# Nanobody variants against a Bacteroidota nucleotidyltransferase domain protein

The target was the polymerase beta nucleotidyltransferase domain-containing protein from Bacteroidota.

Target sequence: MSIAISKYKKRLDAIFRRHKVQRAYLFGSSLRKDFNKNSDLDFLIKFHDSLKDPVEKGEMWWNLHDSLRDLFRREVDLITENSLKNPYFIEELEENKKLIYGS

Starting nanobody, numbered sequentially along the chain: EVQLVESGGGLVQPGGSLRLSCAASGFTKPFSLNIGWVRRAPGKGEELVARYNSNIDITYYADSVKGRFTISADISKNTAYLQMNSLRVEDTAVYYCARFKPPSGGRIIFDIWGQGTLVTVSS

Structure prediction before any mutation:
Amino acid sequence: MSIAISKYKKRLDAIFRRHKVQRAYLFGSSLRKDFNKNSDLDFLIKFHDSLKDPVEKGEMWWNLHDSLRDLFRREVDLITENSLKNPYFIEELEENKKLIYGS
Amino acid sequence: EVQLVESGGGLVQPGGSLRLSCAASGFTKPFSLNIGWVRRAPGKGEELVARYNSNIDITYYADSVKGRFTISADISKNTAYLQMNSLRVEDTAVYYCARFKPPSGGRIIFDIWGQGTLVTVSS
């Protein structure tokens, strides 16, 4: 069973917009058939280029994380595109991610 | 089953260097390693000296160590490091690595702690 993002679309879009997110993807177990009530939600995002100050970015990331956890009532992992360092994970991610916001 | 194990402590002269390691095991996520280094000196409280948030690639350093200590991580090995240069007697402490998760309300909460490694800076 996979998560039905369409059920949350309006609130999710508002959350991403308010936190200066340019684009967001789901990946990991949320896209697989073994997804269940105990599974984390894994998000990959890019912040809008106007968010340059590291202190402001850190605070925005924390607030976004809390908002997503509160919306979905489960643990959330939230990573940024520029923090990815492992080339094997990056390759796997490119094959197994789903765009859910922006472009 | 998540465990953190520090290593690399020891006795060093003022002006010397040490590199501490924090090996993590039992983690199921290959993309995230969020580690802080906290020290406890005799007769003093805890001090967060450095923190790395791997989810956004951002570091923090306490003013007392800025320019002398460098935190880094090798996420593929689930290991964080603290490079300590230009050591001073006041850096003498037990150094702990600890994992943090983003808390509600903005305060950082460390939920898993290592056993600590002793660093002694003395002539």
């Amino acid at each position: 069973m996979s998560i039905a993002i369409s059920k949350y679309k309006k609130r999710l879009d508002a959350i991403f917009r308010r936190h200066k997110v340019q684009r967001a993807y789901l990946f990991g177990s949320s896209l697989r058939k073994d997804f269940n009530k105990n599974s984390d939600l894994d998000f990959l995002i890019k912040f809008h280029d106007s968010l340059k100050d590291p202190v402001e970015k850190g605070e925005m990331w924390w607030n976004l994380h809390d908002s997503l956890r509160d919306l979905f009532r489960r643990e959330v992992d939230l990573i940024t595109e520029n923090s990815l360092k492992n080339p094997y994970f990056i390759e796997e991610l490119e094959e197994n991610k789903k765009l859910i916001y922006g472009s | 089953e998540v465990q953190l194990v520090e290593s690399g402590g020891g006795l060093v002269q003022p002006g010397g260097s040490l590199r501490l390691s924090c090996a993590a095991s039992g983690f199921t996520k290959p993309f995230s390693l969020n580690i802080g280094w906290v020290r406890r000196a005799p007769g003093k409280g805890e001090e967060l000296v450095a923190r790395y948030n791997s989810n956004i690639d951002i570091t923090y350093y306490a003013d007392s160590v800025k320019g002398r200590f460098t935190i880094s991580a090798d996420i593929s090995k689930n290991t964080a490091y603290l490079q300590m240069n230009s050591l001073r007697v006041e850096d003498t402490a037990v150094y702990y690595c600890a994992r943090f998760k983003p808390p509600s309300g903005g305060r950082i909460i460390f939920d898993i702690w290592g056993q600590g490694t002793l660093v002694t800076v003395s002539s």

All structures and binding outcomes here were predicted by a computer model of the interface, and none was measured.

## CDR1 and the CDR3 loop

The first variant combined Ser32Leu in CDR1 with Pro103Leu in CDR3 and gave a predicted gain, becoming the running best. Ser32 had made no steady contact, whereas Leu32 lay against the target's strand residues Asp77 and Ile79. Pro103 had rested on the target's Trp62, while Leu103 brushed the helix at Trp62, His65, Asp66 and Arg69. Some CDR2 contacts shifted too, with Asn53 easing away from the target's Trp61. Added nonpolar surface may have helped, but neither replacement could be credited alone.

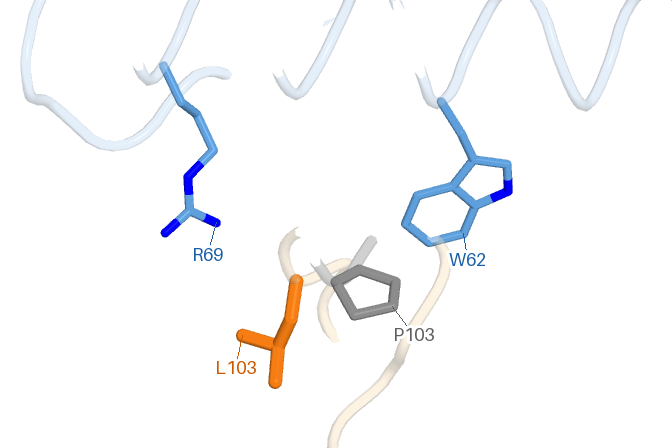
Pro103Leu beside the target's Trp62 and Arg69, with the old side chain gray, the new one orange and target residues blue. Each close-up shows one of several predicted models, with close polar atoms joined by dashes; the description keeps to bonds found in a majority of the models.

Pro102Glu with Ser104Asn produced a large predicted loss and was set aside. Pro102 had nestled against the target's Trp61, Trp62 and His65, its backbone hydrogen-bonded to Arg69, and Ser104 had grazed Asp66. The variant could not be placed reliably on the target. Exchanging a rigid, nonpolar ring for a flexible carboxylate beside aromatic residues was a plausible cause, although this pair did not isolate it.

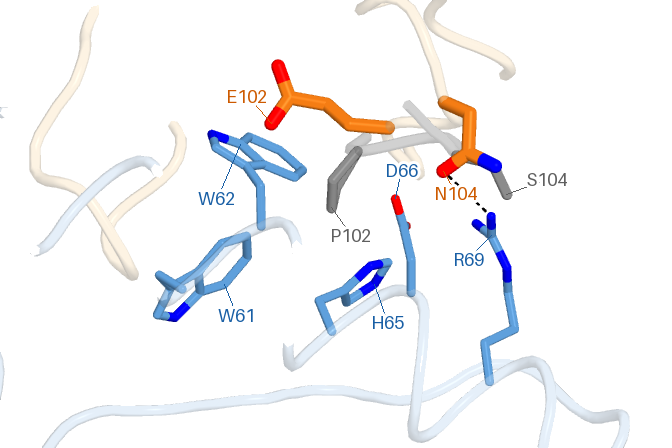
Pro102Glu and Ser104Asn with the target's Trp61, Trp62, His65, Asp66 and Arg69.

With Lys29Gln in CDR1, the modelled interface deteriorated sharply, so lysine stayed. Lys29 had formed salt bridges with the target's Asp40, Asp42 and Asp77, and without it no dependable binding position emerged. Glutamine can donate hydrogen bonds but is neutral, which suggested that this acidic cluster needed a positive partner.

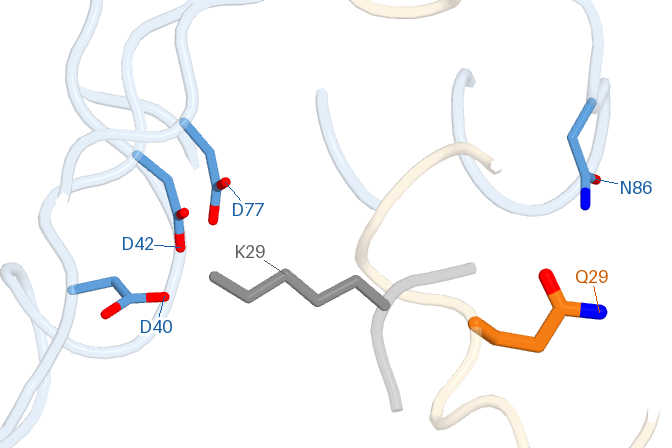
Lys29Gln, laid onto the earlier design's pose, near the target's Asp40, Asp42 and Asp77.

Pairing Pro102Arg with Gly106Trp in CDR3 led to a large predicted loss, leaving the running best unchanged. Gly106 had made only glancing contact with the target's Trp62 and Asp66, and the variant's placement was too uncertain to assign new contacts. Both variants lacking Pro102 had fared badly despite introducing opposite charges, hinting that the proline's shape mattered. The bulky tryptophan could also have contributed.

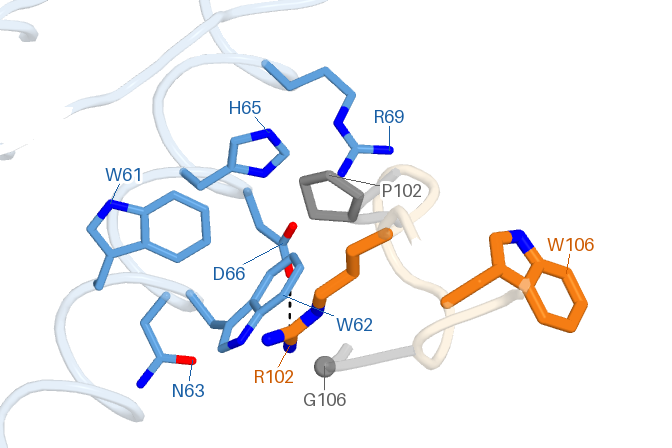
Pro102Arg and Gly106Trp beside target residues including Trp61, Trp62, His65 and Asp66.

Ser104Asn on its own improved the modelled interface and was carried forward. Where serine had skimmed the target's Asp66, asparagine settled against it and hydrogen-bonded to Arg69 and Asp70. An amide reaches farther than a serine hydroxyl and offers separate donor and acceptor groups, which probably suited this mixed-charge stretch of helix. The result also pointed to Pro102Glu as the source of the earlier paired loss.

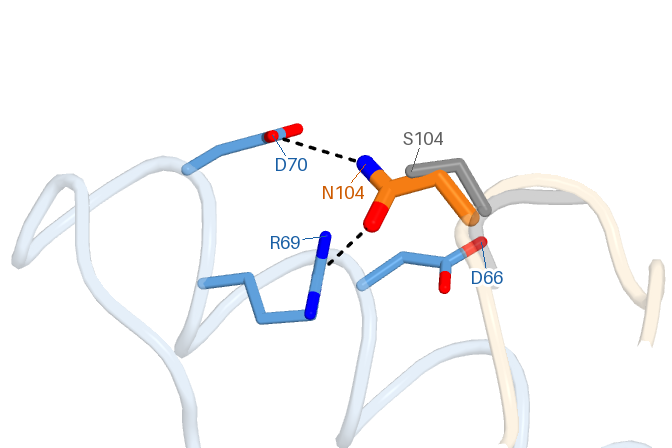
Ser104Asn with the target's Asp66, Arg69 and Asp70.

## Around the target's aromatic residues

Asn53Leu in CDR2 brought a large predicted gain and joined the running best. Asn53 had been only in marginal contact with the target's Trp61 and Trp62, while leucine packed against both. The likely benefit was that a hydrocarbon side chain covered the indole rings without the cost of stripping water from an amide.

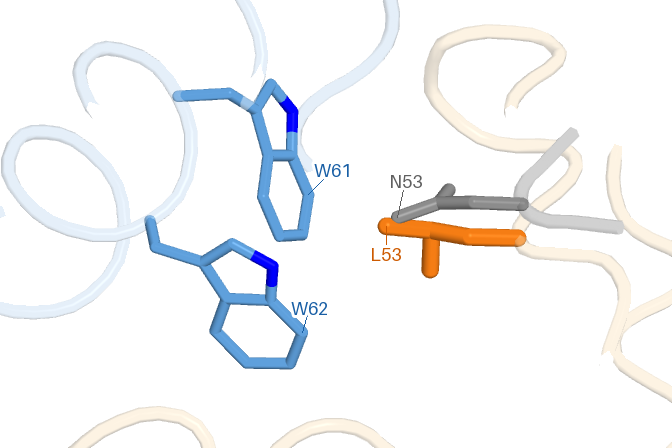
Asn53Leu next to the target's Trp61 and Trp62.

The prediction was essentially unchanged by Gly106Phe, and glycine was retained. Phenylalanine leaned on the target's Glu59 and Trp62, and the binder's Leu103 gained a backbone hydrogen bond to Trp62. Why these additions brought no benefit was unclear from the contacts. Position 106 could evidently hold an aromatic ring, which cast more suspicion on Pro102Arg in the variant containing Gly106Trp.

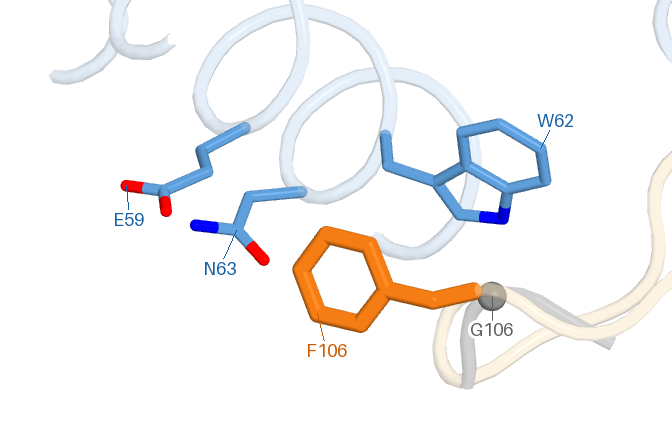
Gly106Phe with the target's Glu59, Trp62 and Asn63.

Phe31Tyr in CDR1, together with Leu53Asn, made the modelled interface deteriorate greatly, and neither was kept. Phe31 had sat among the target's Phe27, Asp77, Ile79 and Phe89; tyrosine preserved the nonpolar contacts but lost Asp77. Asn53 again only grazed the target's tryptophans. Undoing Asn53Leu was probably enough to explain the loss, so the effect of the added hydroxyl remained unknown.

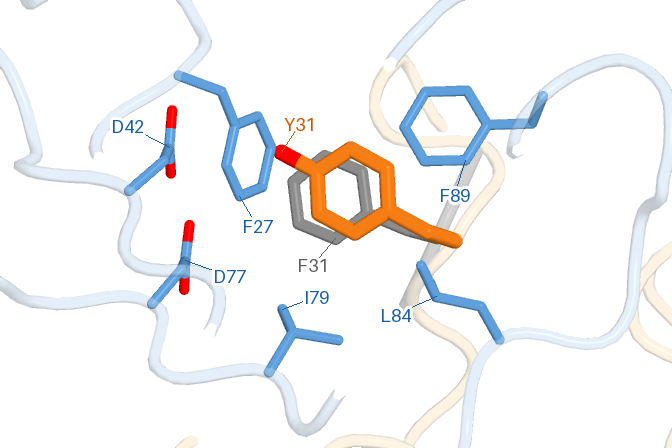
Phe31Tyr among target residues including Phe27, Asp77, Ile79 and Phe89.

## The Trp62 helix and the Phe27 patch

Leu103Gln made no appreciable difference to the prediction, so leucine remained. Both side chains lightly touched the target's Trp62, His65, Asp66 and Arg69. This loosely engaged position apparently did not require a strictly hydrophobic residue.

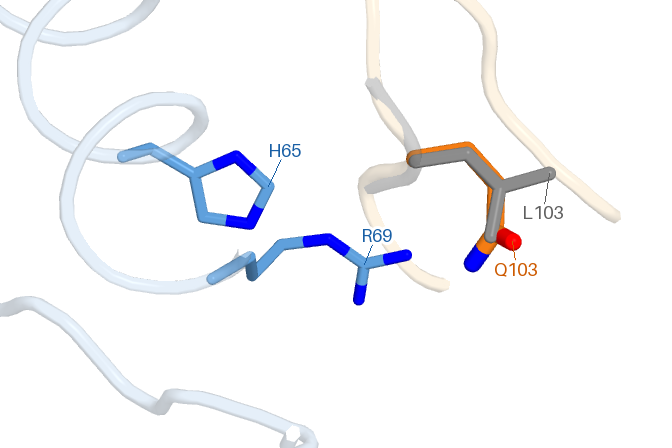
Leu103Gln beside the target's His65 and Arg69.

The variant carrying Asn104Ser and Ile108Asp showed a large predicted loss and was dropped. Serine gave up the hydrogen bonds to the target's Arg69 and Asp70, reversing an earlier gain. At binder position 108, old and new side chains alike only brushed Trp62. A carboxylate near that ring and an already acidic helix may have added a penalty, but it was never tested separately.

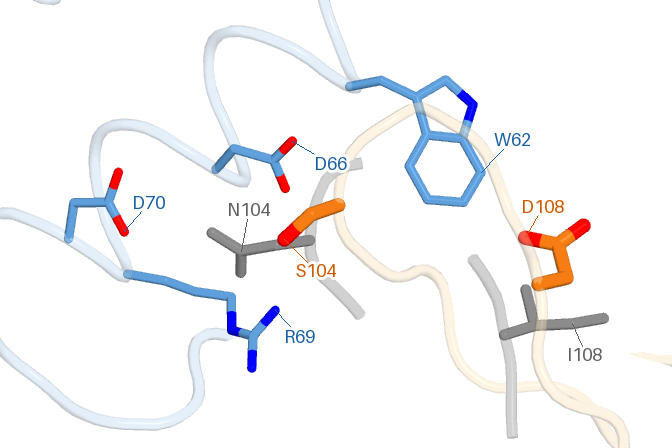
Asn104Ser and Ile108Asp with the target's Trp62, Asp66, Arg69 and Asp70.

When Leu53Ile was combined with Asn104Glu, the modelled interface deteriorated severely, and the running best stood. Leu53 had covered the target's tryptophans and Asn104 had linked Arg69 and Asp70, but the variant yielded no trustworthy arrangement for comparison. Glutamate might have been repelled by the target's Asp66 and Asp70, and isoleucine might have fitted the rings less well.

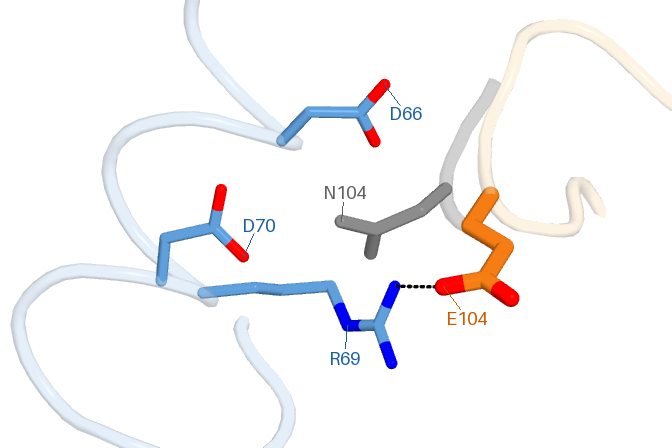
Asn104Glu near the target's Asp66, Arg69 and Asp70.

Phe31Trp with Asn104Arg gave a predicted loss and was not adopted. Like tyrosine, tryptophan kept contact with the target's Phe27, Ile79 and Phe89 but not Asp77. Arg104 stayed against Asp66 and formed a salt bridge with Asp70, while the hydrogen bond to Arg69 disappeared. Either the larger ring or a positive charge close to Arg69 could have outweighed the new ion pair.

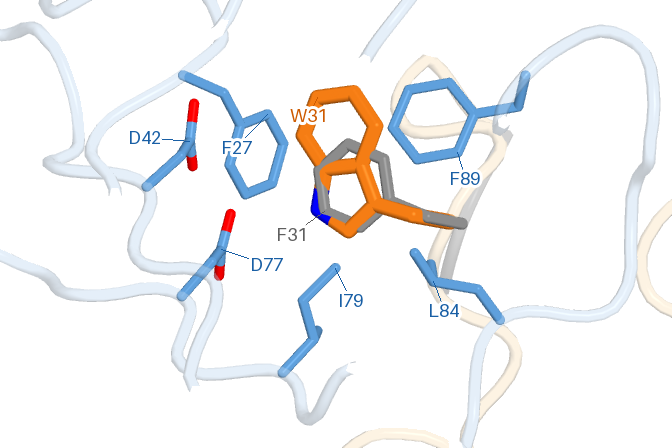
Phe31Trp among target residues including Phe27, Asp77, Ile79 and Phe89.

Leu53Ile alone caused a large predicted loss, so leucine was kept. Isoleucine still met the target's Trp62 but no longer packed against Trp61. Because these isomers are similarly hydrophobic, shape was the likely explanation: leucine branches farther from the backbone and could apparently span both rings. This replacement might by itself have accounted for the loss seen alongside Asn104Glu, leaving that glutamate's effect unresolved.

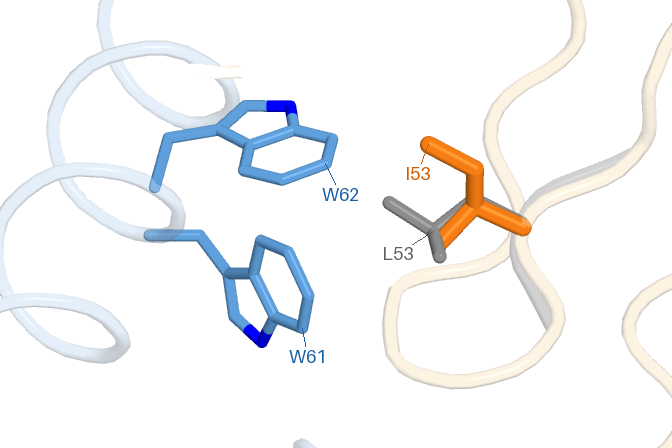
Leu53Ile next to the target's Trp61 and Trp62.

With Leu103Gly and Arg107Ile in CDR3, the modelled interface deteriorated, and both were discarded. Gly103 lost the light touch on the target's Arg69, while position 107 skimmed Trp62 as before. The binder's Asn104 also lost its hydrogen bond to Asp70. Glycine may have loosened the loop and unsettled its neighbour, although removing the charge at 107 could have mattered too.

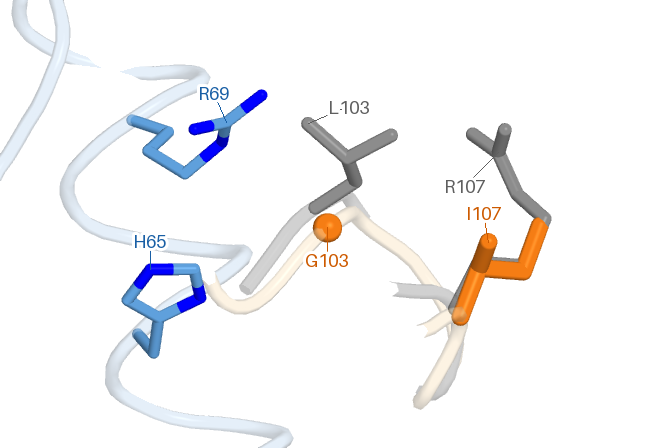
Leu103Gly and Arg107Ile with the target's His65 and Arg69.

Leu103Asn resulted in a large predicted loss and did not displace the running best. Asparagine retained faint contact with the target's Asp66 and Arg69 but none with Trp62 or His65. It may have lacked both leucine's nonpolar surface and glutamine's reach, though such light contacts did not fully explain so large an effect.

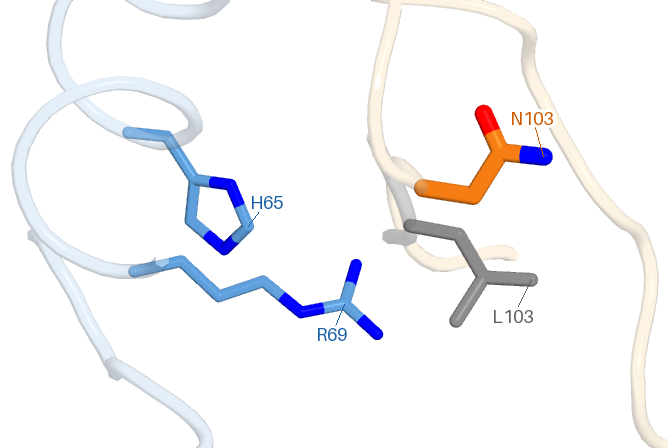
Leu103Asn beside the target's His65 and Arg69.

## Backbone contacts at the helix and strand

Gly105His left the modelled interface about level, and glycine stayed. Either residue hydrogen-bonded to the target's Asp66 through its backbone. Since the side chain took no part in that bond, its identity probably mattered little here.

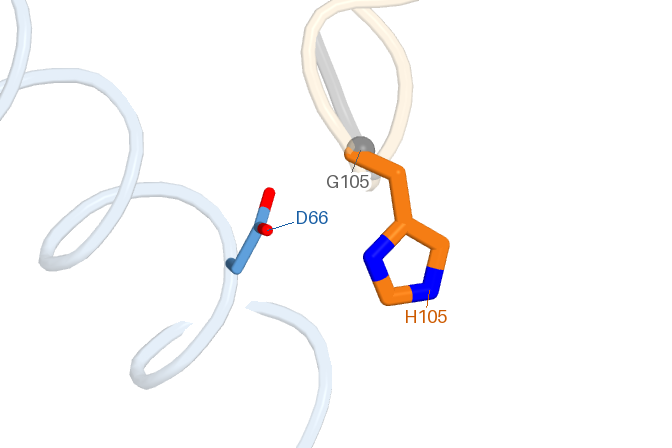
Gly105His with the target's Asp66.

Asn55Thr in CDR2 registered a predicted loss and was not carried forward. Asn55 had lain against the target's Trp61 and Ile79, with its side chain hydrogen-bonded to the backbone of Leu78. Threonine maintained backbone hydrogen bonds to Thr80 and Ser83 and rested on Leu78 and Ile79, but lost the Leu78 bond and the Trp61 contact. The binder's Lys29 also packed less closely against Asp77. The shorter, branched side chain seemed unable to replace the amide at the strand's edge.

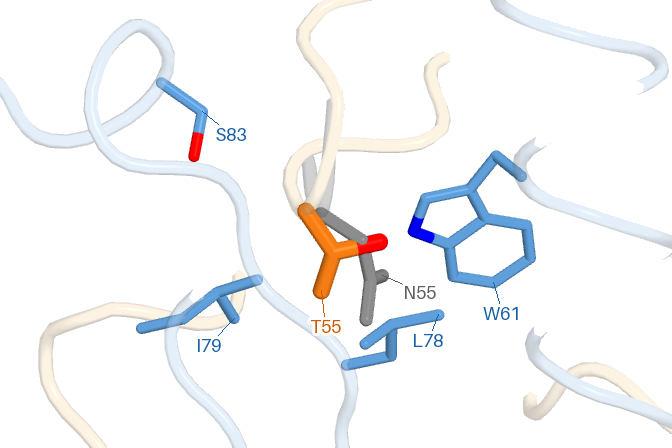
Asn55Thr with the target's Trp61, Leu78, Ile79 and Ser83.

## The whole interface

The best design overall carried Ser32Leu, Asn53Leu, Pro103Leu and Ser104Asn. It showed a large predicted gain over the start, with a confidently modelled interface.

Final sequence: EVQLVESGGGLVQPGGSLRLSCAASGFTKPFLLNIGWVRRAPGKGEELVARYLSNIDITYYADSVKGRFTISADISKNTAYLQMNSLRVEDTAVYYCARFKPLNGGRIIFDIWGQGTLVTVSS

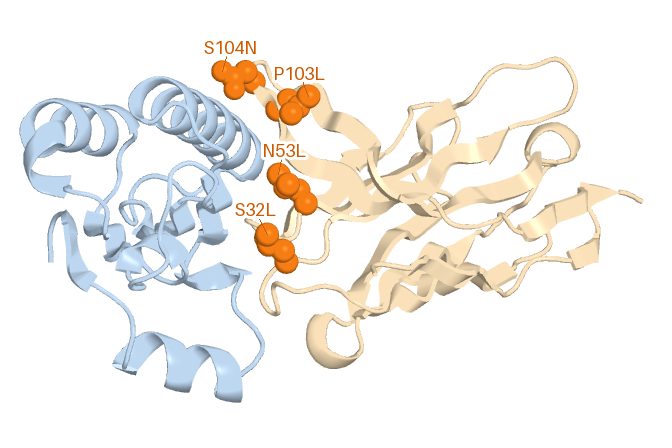
The whole final complex, with the target pale blue, the binder pale orange and side chains that differ from the start as orange spheres.

In CDR1, the predictions favored a positive Lys29 facing the target's Asp40 and Asp77. Pro30 and Phe31 covered the nonpolar patch around the target's Phe89, with Leu32 against the nearby strand. In CDR2, they favored leucine at 53 across the target's Trp61 and Trp62, and asparagine at 55 bonding to the strand backbone. Ile56 on Trp61 and the salt bridge from Asp57 to the target's Lys85 were present but never varied. In CDR3, the preferred arrangement was proline at 102 against the tryptophans and a neutral amide at 104 linking the target's Arg69 and Asp70. Glutamine at 103, histidine at 105 and phenylalanine at 106 were tolerated without benefit.

The predictions argued against neutralizing Lys29, putting isoleucine or asparagine at 53, threonine at 55 or asparagine at 103, and probably against a charged residue at 102. Larger rings at 31, charges at 104, glycine at 103, isoleucine at 107 and aspartate at 108 appeared only in pairs that lost ground, so their individual effects remained uncertain.